Designing a minibinder against SpoVG

The target, the putative septation protein SpoVG from Bacillota: MKITNVRINQLEGQGKVRALASVVFDGVLTVTDLRVVEGSKGLFVSMPSRRNKDGQFRDIVYPCTAEMRQAIQQAVLGAYDALSRSEVSAREEDQAEPGEAAAAVERELAGVGAGAASGG

The starting binder, of 94 residues: MSRRLRKLLADVIQYSENQLDLVEAIEPPTKLHYKAIRLLKELIKDFEAAKTPEEFKNTIISAVRRAKGKFPTLYDTFRLFKREVLQIIKEESQ

Backbone model:
């Protein structure tokens, strides 16, 4: 099972959740509502969860192997970092030419997620 | 401990710390949330103190037992970690 696409939606605000993410597996299964979270030891990815009446969150999708656990972390955080780099470049381009960096980031993220492991 | 077990131990500690951060962010906290926080803090301390494969093994076995029936997500993931720990120990003892 391989990650074939990642989409990042950055969130505004002051919460520890910095972004929502969607991950496509083998081009045939999409998992949504992954989160990029700012933890005490840095950014990490939390799996989609549901809050029950007790207020506890319970993961509804989770990796069963260390390989998949690491693959998800690397793909989502890598996509998040790439978007942040494009945001810095776009800020510099706003002083000159806005817009082009954002399009490049979307193509890069789509390329990474489209199953091209060598695309990185 | 071997490099493989040290890497797996680091992964378990990081997972436990990430879960602790998530539970501590829940508002309003319930009694069950406080029990999860206590468990995770104790486990992180015990994993950090583990110096031998046997200490790591005993700690992950305890983590699975203490999560069972109370913390399903922790139980499921610690059970997967336990399987990996036992497999590496078995392979390295041969």
């Amino acid at each position: 099972m391989k990650i074939t696409n990642v989409r990042i939606n950055q969130l505004e605000g002051q919460g520890k959740v910095r972004a929502l993410a969607s991950v496509v597996f083998d081009g045939v299964l999409t998992v949504t509502d992954l989160r990029v979270v700012e933890g005490s030891k840095g950014l990490f990815v939390s799996m989609p969860s549901r809050r029950n009446k007790d207020g506890q969150f319970r993961d509804i999708v989770y990796p069963c192997t260390a390989e998949m656990r690491q693959a998800i972390q690397q793909a989502v955080l890598g996509a998040y970092d790439a978007l942040s780099r494009s945001e810095v470049s776009a800020r510099e381009e706003d002083q000159a030419e806005p817009g082009e960096a954002a399009a490049a980031v979307e193509r890069e993220l789509a390329g990474v997620g489209a199953g091209a492991a060598s695309g990185g | 401990m071997s490099r493989r077990l040290r890497k797996l131990l680091a992964d378990v500690i990081q997972y436990s710390e990430n879960q602790l951060d998530l539970v501590e962010a829940i508002e309003p906290p319930t009694k069950l949330h406080y029990k999860a926080i206590r468990l995770l803090k104790e486990l992180i301390k015990d994993f950090e103190a583990a110096k031998t494969p046997e200490e790591f093994k005993n700690t992950i076995i305890s983590a699975v037992r203490r999560a069972k029936g109370k913390f399903p997500t922790l139980y499921d993931t610690f059970r997967l970690f336990k399987r990996e720990v036992l497999q590496i120990i078995k392979e390295e003892s041969q």

The site lay across several strands and loops of the target and the start of a helix. Binder helix 1 faced target V37, G39, S40, K41 and F44, and helix 2 reached target Q56. Binder helix 4 ran past target R58, D59, Y62, C64, A66 and R69. All structures and outcomes here were computed, not measured. Each trial altered the best design so far, called the incumbent, and was compared with it.

Trial 1. The D21S variant showed reduced predicted binding. In helix 1, D21 had packed against target G39 and F44 and hydrogen-bonded to both the backbone and side chain of target S40. Serine kept the backbone bond and the F44 contact but lost the rest, suggesting that the larger carboxylate fitted this loop better. The change was dropped.

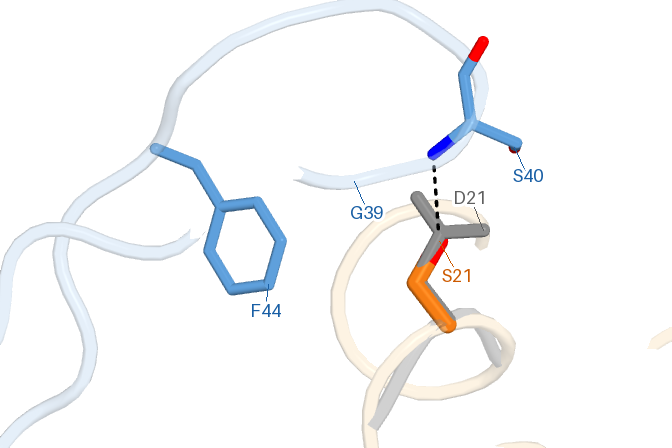
D21S beside target G39, S40 and F44, with the old side chain gray, the new one orange and target residues blue. These views use one predicted model apiece and draw its polar contacts as dashes; some don't hold up in repeat predictions, and the text doesn't count them.

Trial 2. T73I with E84I, both in helix 4, greatly weakened predicted binding. T73 had hydrogen-bonded to the backbone of target D59, while E84 bonded to the backbone of target A66 and formed a salt bridge with R69. Isoleucine side chains can do neither. The variant could not be placed reliably, and neither change could be blamed alone.

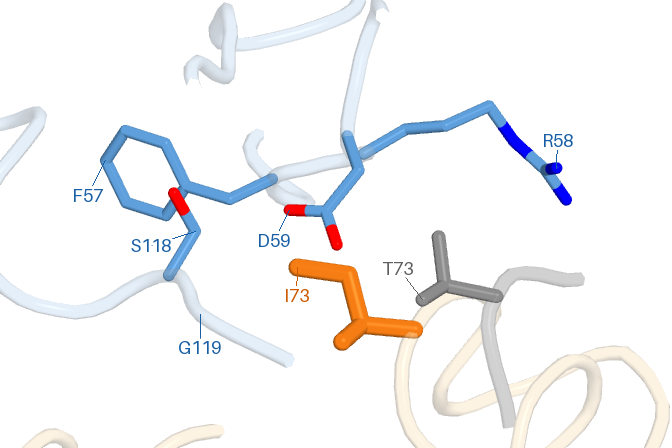
T73I near target F57, R58 and D59.

Trial 3. E17K with L22F, both in helix 1, seemed to diminish predicted affinity sharply. E17 had formed a salt bridge with target K41, and L22 had rested on target V37 and F44. Like charges and a bulkier ring may both have interfered, but no dependable complex emerged to show how.

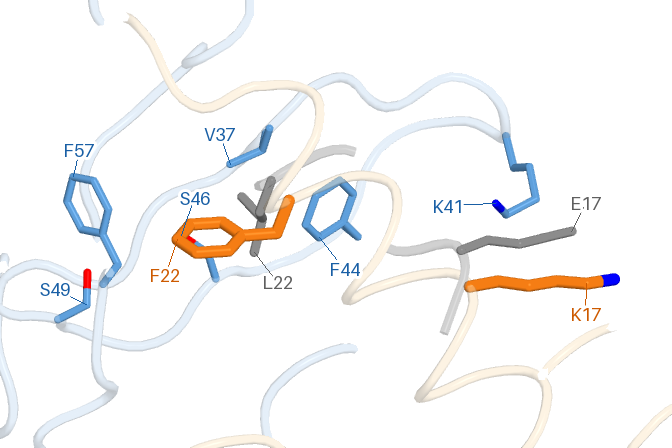
L22F and E17K among target V37, K41, F44 and S46.

Trial 4. With I26L and D76K, computed affinity fell below the incumbent's. Loop residue I26 had only grazed target F57, and D76 in helix 4 had packed on target Y62. A lysine near target R58 might be repelled, although the binding mode was uncertain and the changes were not separated.

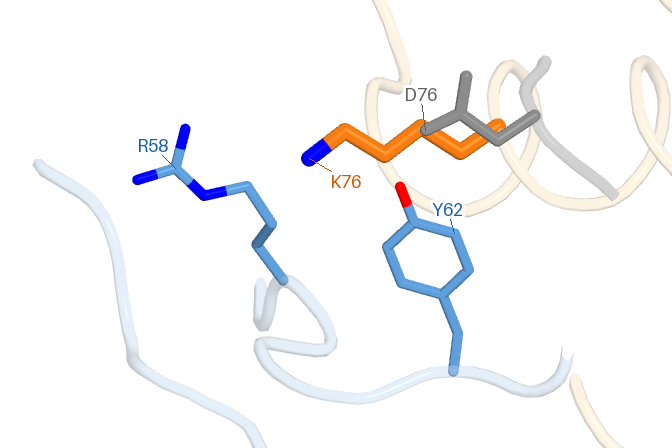
D76K near target R58 and Y62.

Trial 5. Incorporating A36Q boosted predicted affinity. In helix 2, A36 had made no lasting contact with the target. The longer, polar glutamine hydrogen-bonded to target Q56, as binder H33 now also did, which plausibly explained the gain. This variant became the incumbent.

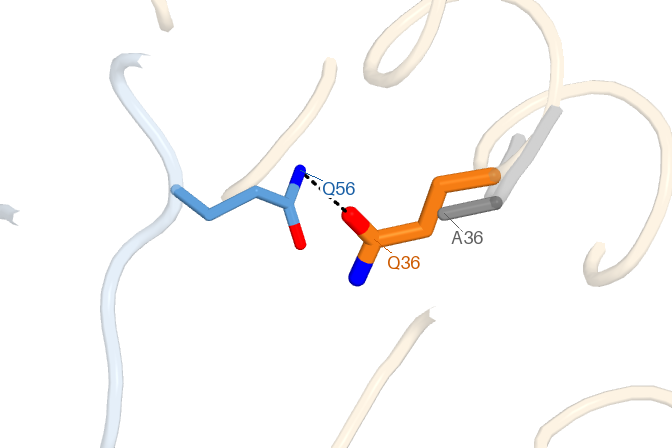
A36Q beside target Q56.

Trial 6. The D21R and F71Y variant showed greatly reduced binding in the model. Loop residue F71 had only brushed target Q56, whereas D21 had been hydrogen-bonded to target S40. A long, positive arginine probably suited that loop poorly, but without a trustworthy pose the tyrosine's part remained unknown.

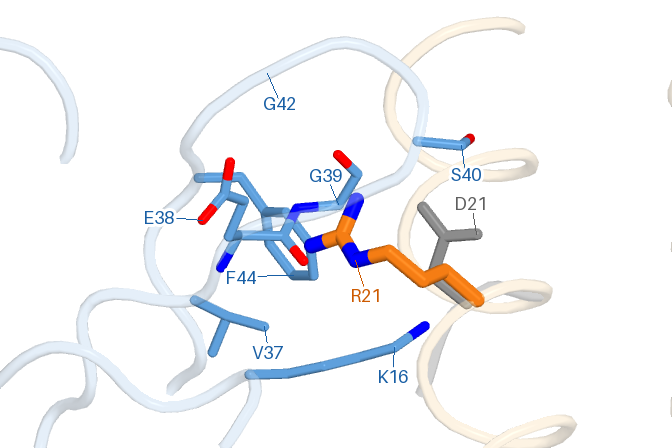
D21R, overlaid on the earlier pose, near target V37, G39, S40 and F44.

Trial 7. Y15F, in helix 1, left predicted binding about as it was. Neither ring touched the target consistently, so the hydroxyl apparently mattered little here. The binder shifted, and its H33 lost the bond to target Q56. The incumbent stood.

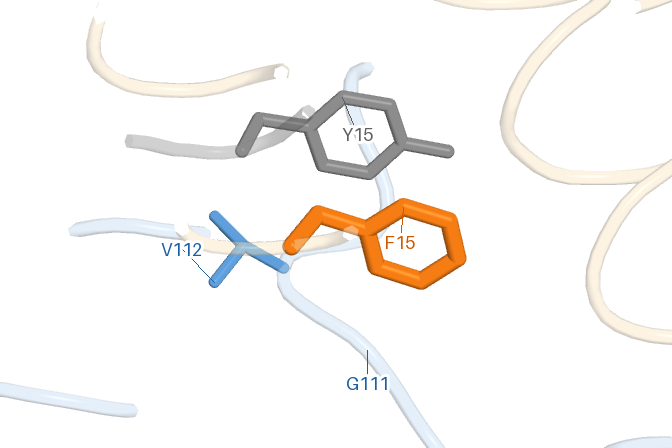
Y15F near target G111 and V112.

Trial 8. T73V seemed to leave predicted affinity intact. Valine resembles threonine in shape but lacks its hydroxyl. The bond to the target D59 backbone gave way to a backbone-to-backbone bond with target F57, and binder H33 lost its bond to Q56. The hydroxyl thus appeared dispensable, though the change was not kept.

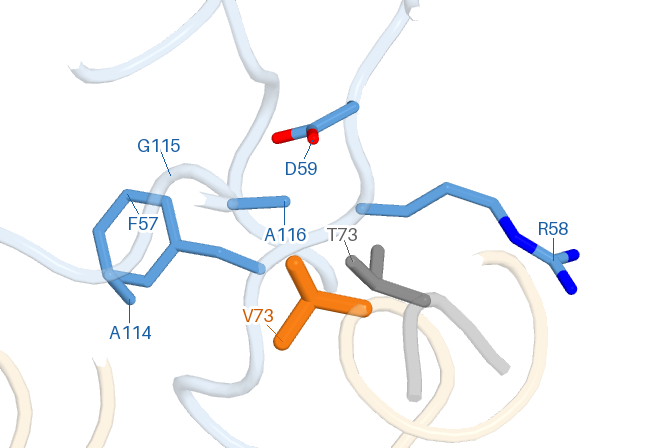
T73V beside target F57, R58 and D59.

Trial 9. With T73W, computed affinity dropped far below the incumbent's. Tryptophan gave up the bond to the target D59 backbone and lay against Q56 and R58, and the binder moved. Since valine had lost the same bond harmlessly, bulk was the likelier cause.

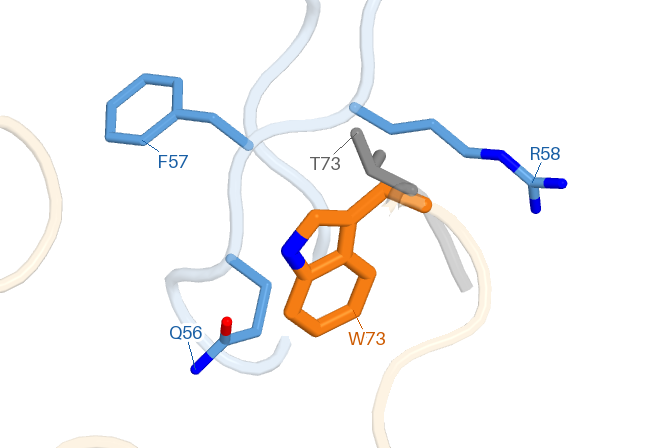
T73W near target Q56, F57 and R58, with the old binder overlaid on the new pose.

Trial 10. Incorporating N18L and L32M reduced predicted affinity severely. N18 in helix 1 had packed on target F44, and L32 in helix 2 on target Q56. Leucine might seem a good partner for an aromatic ring, and methionine a mild substitution, yet the pair yielded no convincing complex. The contacts did not explain why.

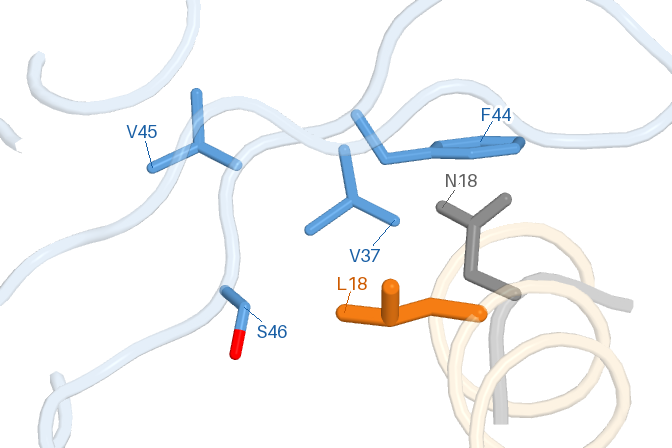
N18L near target V37, F44 and S46.

Trial 11. The D11S variant showed improved predicted binding. In helix 1, D11 had lacked any stable contact, and serine only skimmed target A66. More happened elsewhere: binder Y15 packed on target R69, T77 hydrogen-bonded to it, and D21 regained target F44. Meanwhile binder H33 lost its bond to Q56, and F81 left R69. The smaller, neutral residue may have let the binder settle differently. This became the incumbent.

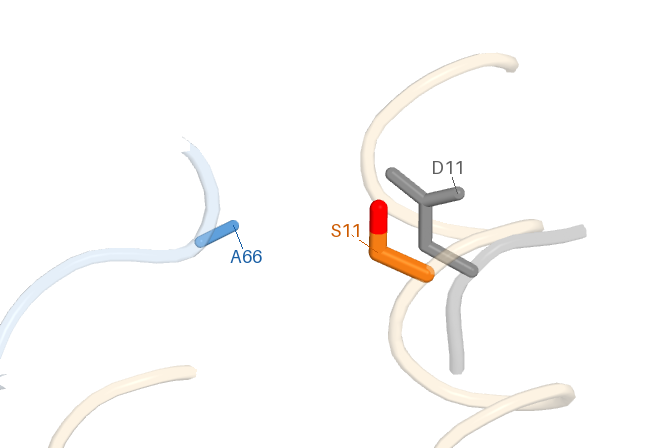
D11S beside target A66.

Trial 12. R3H, early in helix 1, left modelled binding essentially unchanged. Neither residue engaged the target, as expected of a position away from the interface. The incumbent stood.

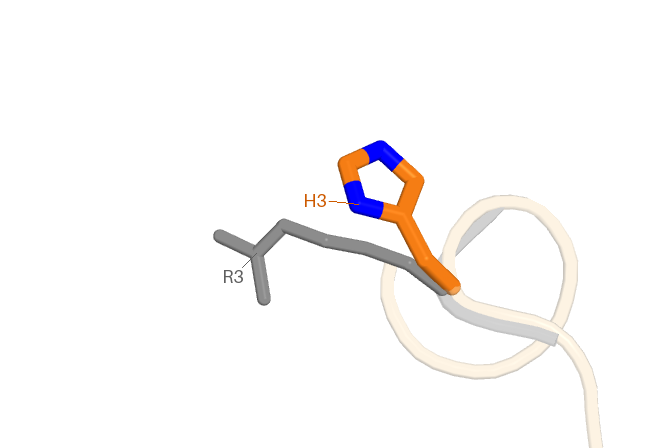
R3H, with no target residue close enough to be drawn.

Trial 13. N18K with L80M seemed to diminish predicted affinity greatly. N18 had lain against target F44, and L80 in helix 4 against target Y62 and C64. Both replacements were longer and more flexible, and the pose became unreliable. A second large loss involving position 18 cast suspicion on it, without isolating it.

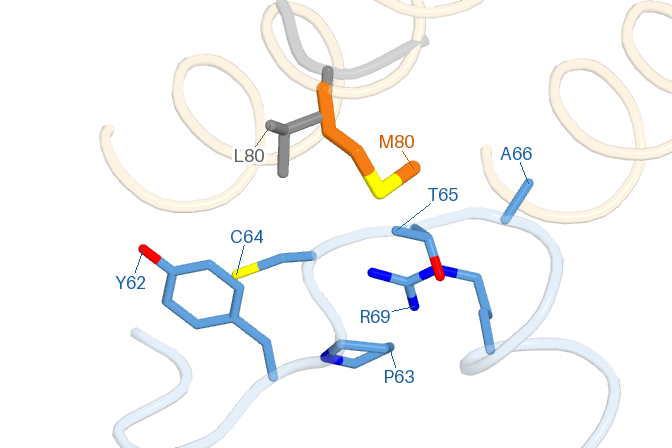
L80M near target Y62, C64, A66 and R69.

Trial 14. With Y15F and L80N, computed affinity rose above the incumbent's. F15 kept the tyrosine's packing on target R69 but not on S118, and N80 kept target C64 but released Y62. Binder I26 now packed on target F57, and H33 hydrogen-bonded to the target G55 backbone, so better seating may have supplied the gain. Y15F alone had been neutral, but before D11S, when that ring lacked steady contacts, so the credit could not be divided. Both changes were carried forward.

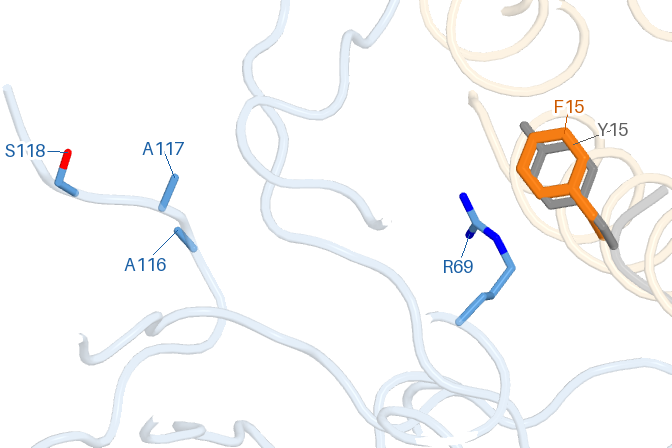
Y15F near target R69 and S118.

Trial 15. Incorporating D21N and D76W reduced predicted affinity drastically. D21 had hydrogen-bonded to target S40, and D76 had by now formed a salt bridge with target R58 while packing on Y62. The pair removed both negative charges and added a large ring. Either change could have accounted for the lack of a reliable pose.

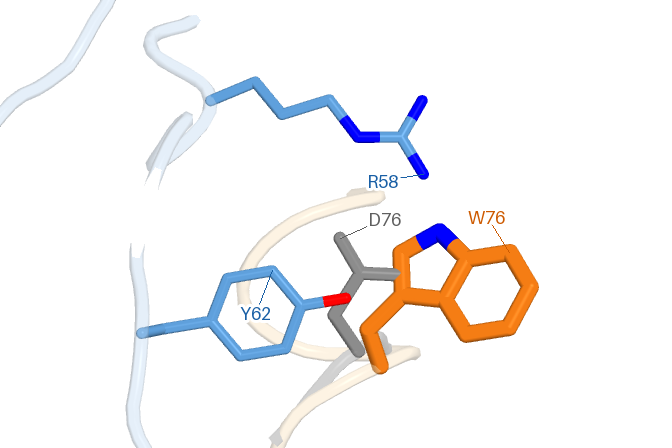
D76W, overlaid on the earlier pose, near target R58 and Y62.

Trial 16. The K7E variant showed virtually unchanged predicted binding. This helix 1 position held no steady contact with either charge, which probably explained its tolerance. The change was not kept.

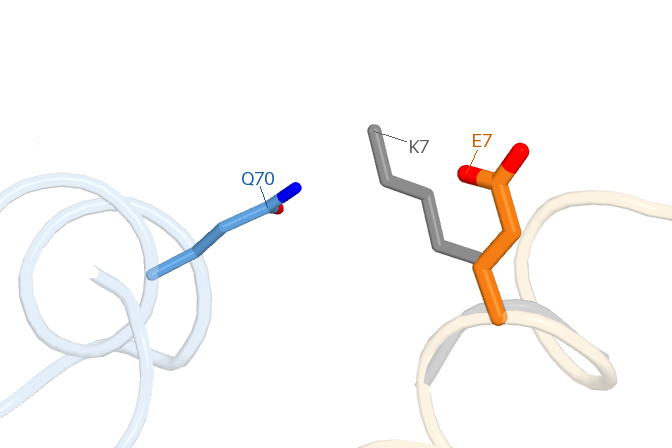
K7E near target Q70.

Trial 17. T73N left predicted binding much as it was. Threonine had bonded to the backbones of target F57 and D59. Asparagine kept the D59 bond and packing and added contact with target R58. Like valine, it was apparently compact enough to fit. The incumbent stood.

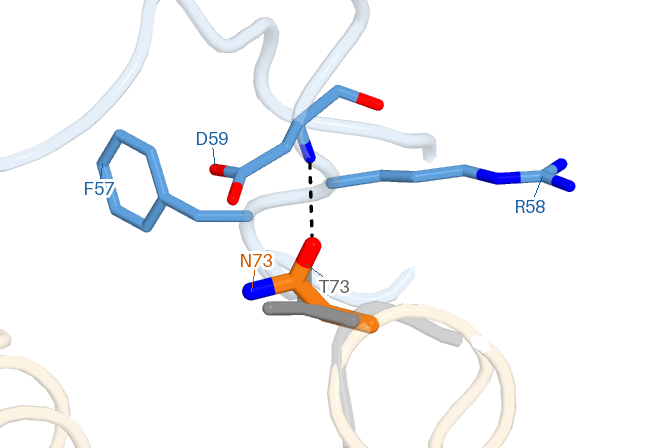
T73N beside target F57, R58 and D59.

Trial 18. E17K seemed to diminish predicted affinity. Lysine still packed on target K41, but the salt bridge was gone and like charges now met, the probable cause. The loss was milder than in trial 3, hinting that L22F had also contributed there, although the incumbents differed. The change was dropped.

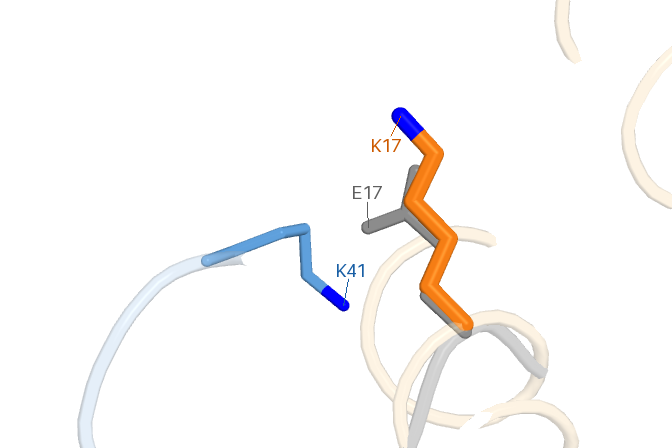
E17K beside target K41.

The best design came from trial 14 and carried D11S, Y15F, A36Q and L80N. It was predicted to bind far better than the starting binder, with a confidently modelled interface.

Its sequence: MSRRLRKLLASVIQFSENQLDLVEAIEPPTKLHYKQIRLLKELIKDFEAAKTPEEFKNTIISAVRRAKGKFPTLYDTFRNFKREVLQIIKEESQ

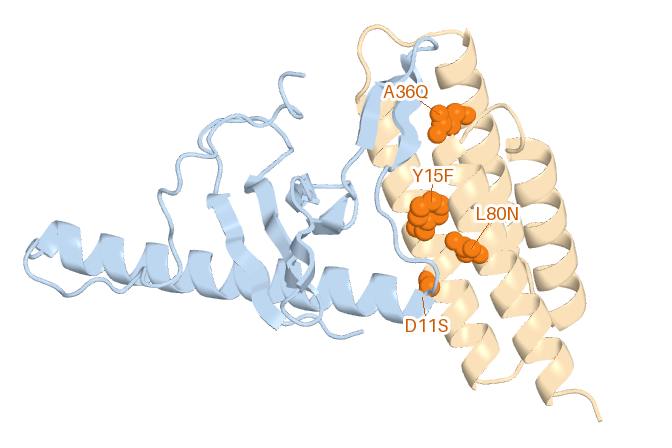
The final complex, with the target pale blue, the binder pale orange and the side chains that differ from the start as orange spheres.

In helix 1 of the binder, the predictions favored glutamate at 17 opposite target K41 and aspartate at 21 against the G39–S40 loop. N18 and L22 covered target F44 and appeared worth keeping, though they were changed only in pairs. A small, neutral serine was preferred to aspartate at 11, and an aromatic ring at 15 lay on target R69. In helix 2, glutamine was favored over alanine at 36, although its bond to target Q56 did not persist in the final model, where binder L32 and H33 held that residue.

In helix 4, the predictions favored a compact residue at 73, whether threonine, valine or asparagine. The best design also set D76 against target R58, T77 against R69, N80 and R83 against C64, and E84 against the A66 backbone, though none of these was tested alone. Positions 3 and 7 tolerated the substitutions tried. The predictions argued against a positive charge at 17, shortening 21 to serine and a bulky ring at 73, and, less certainly, against giving up the acids at 76 and 84.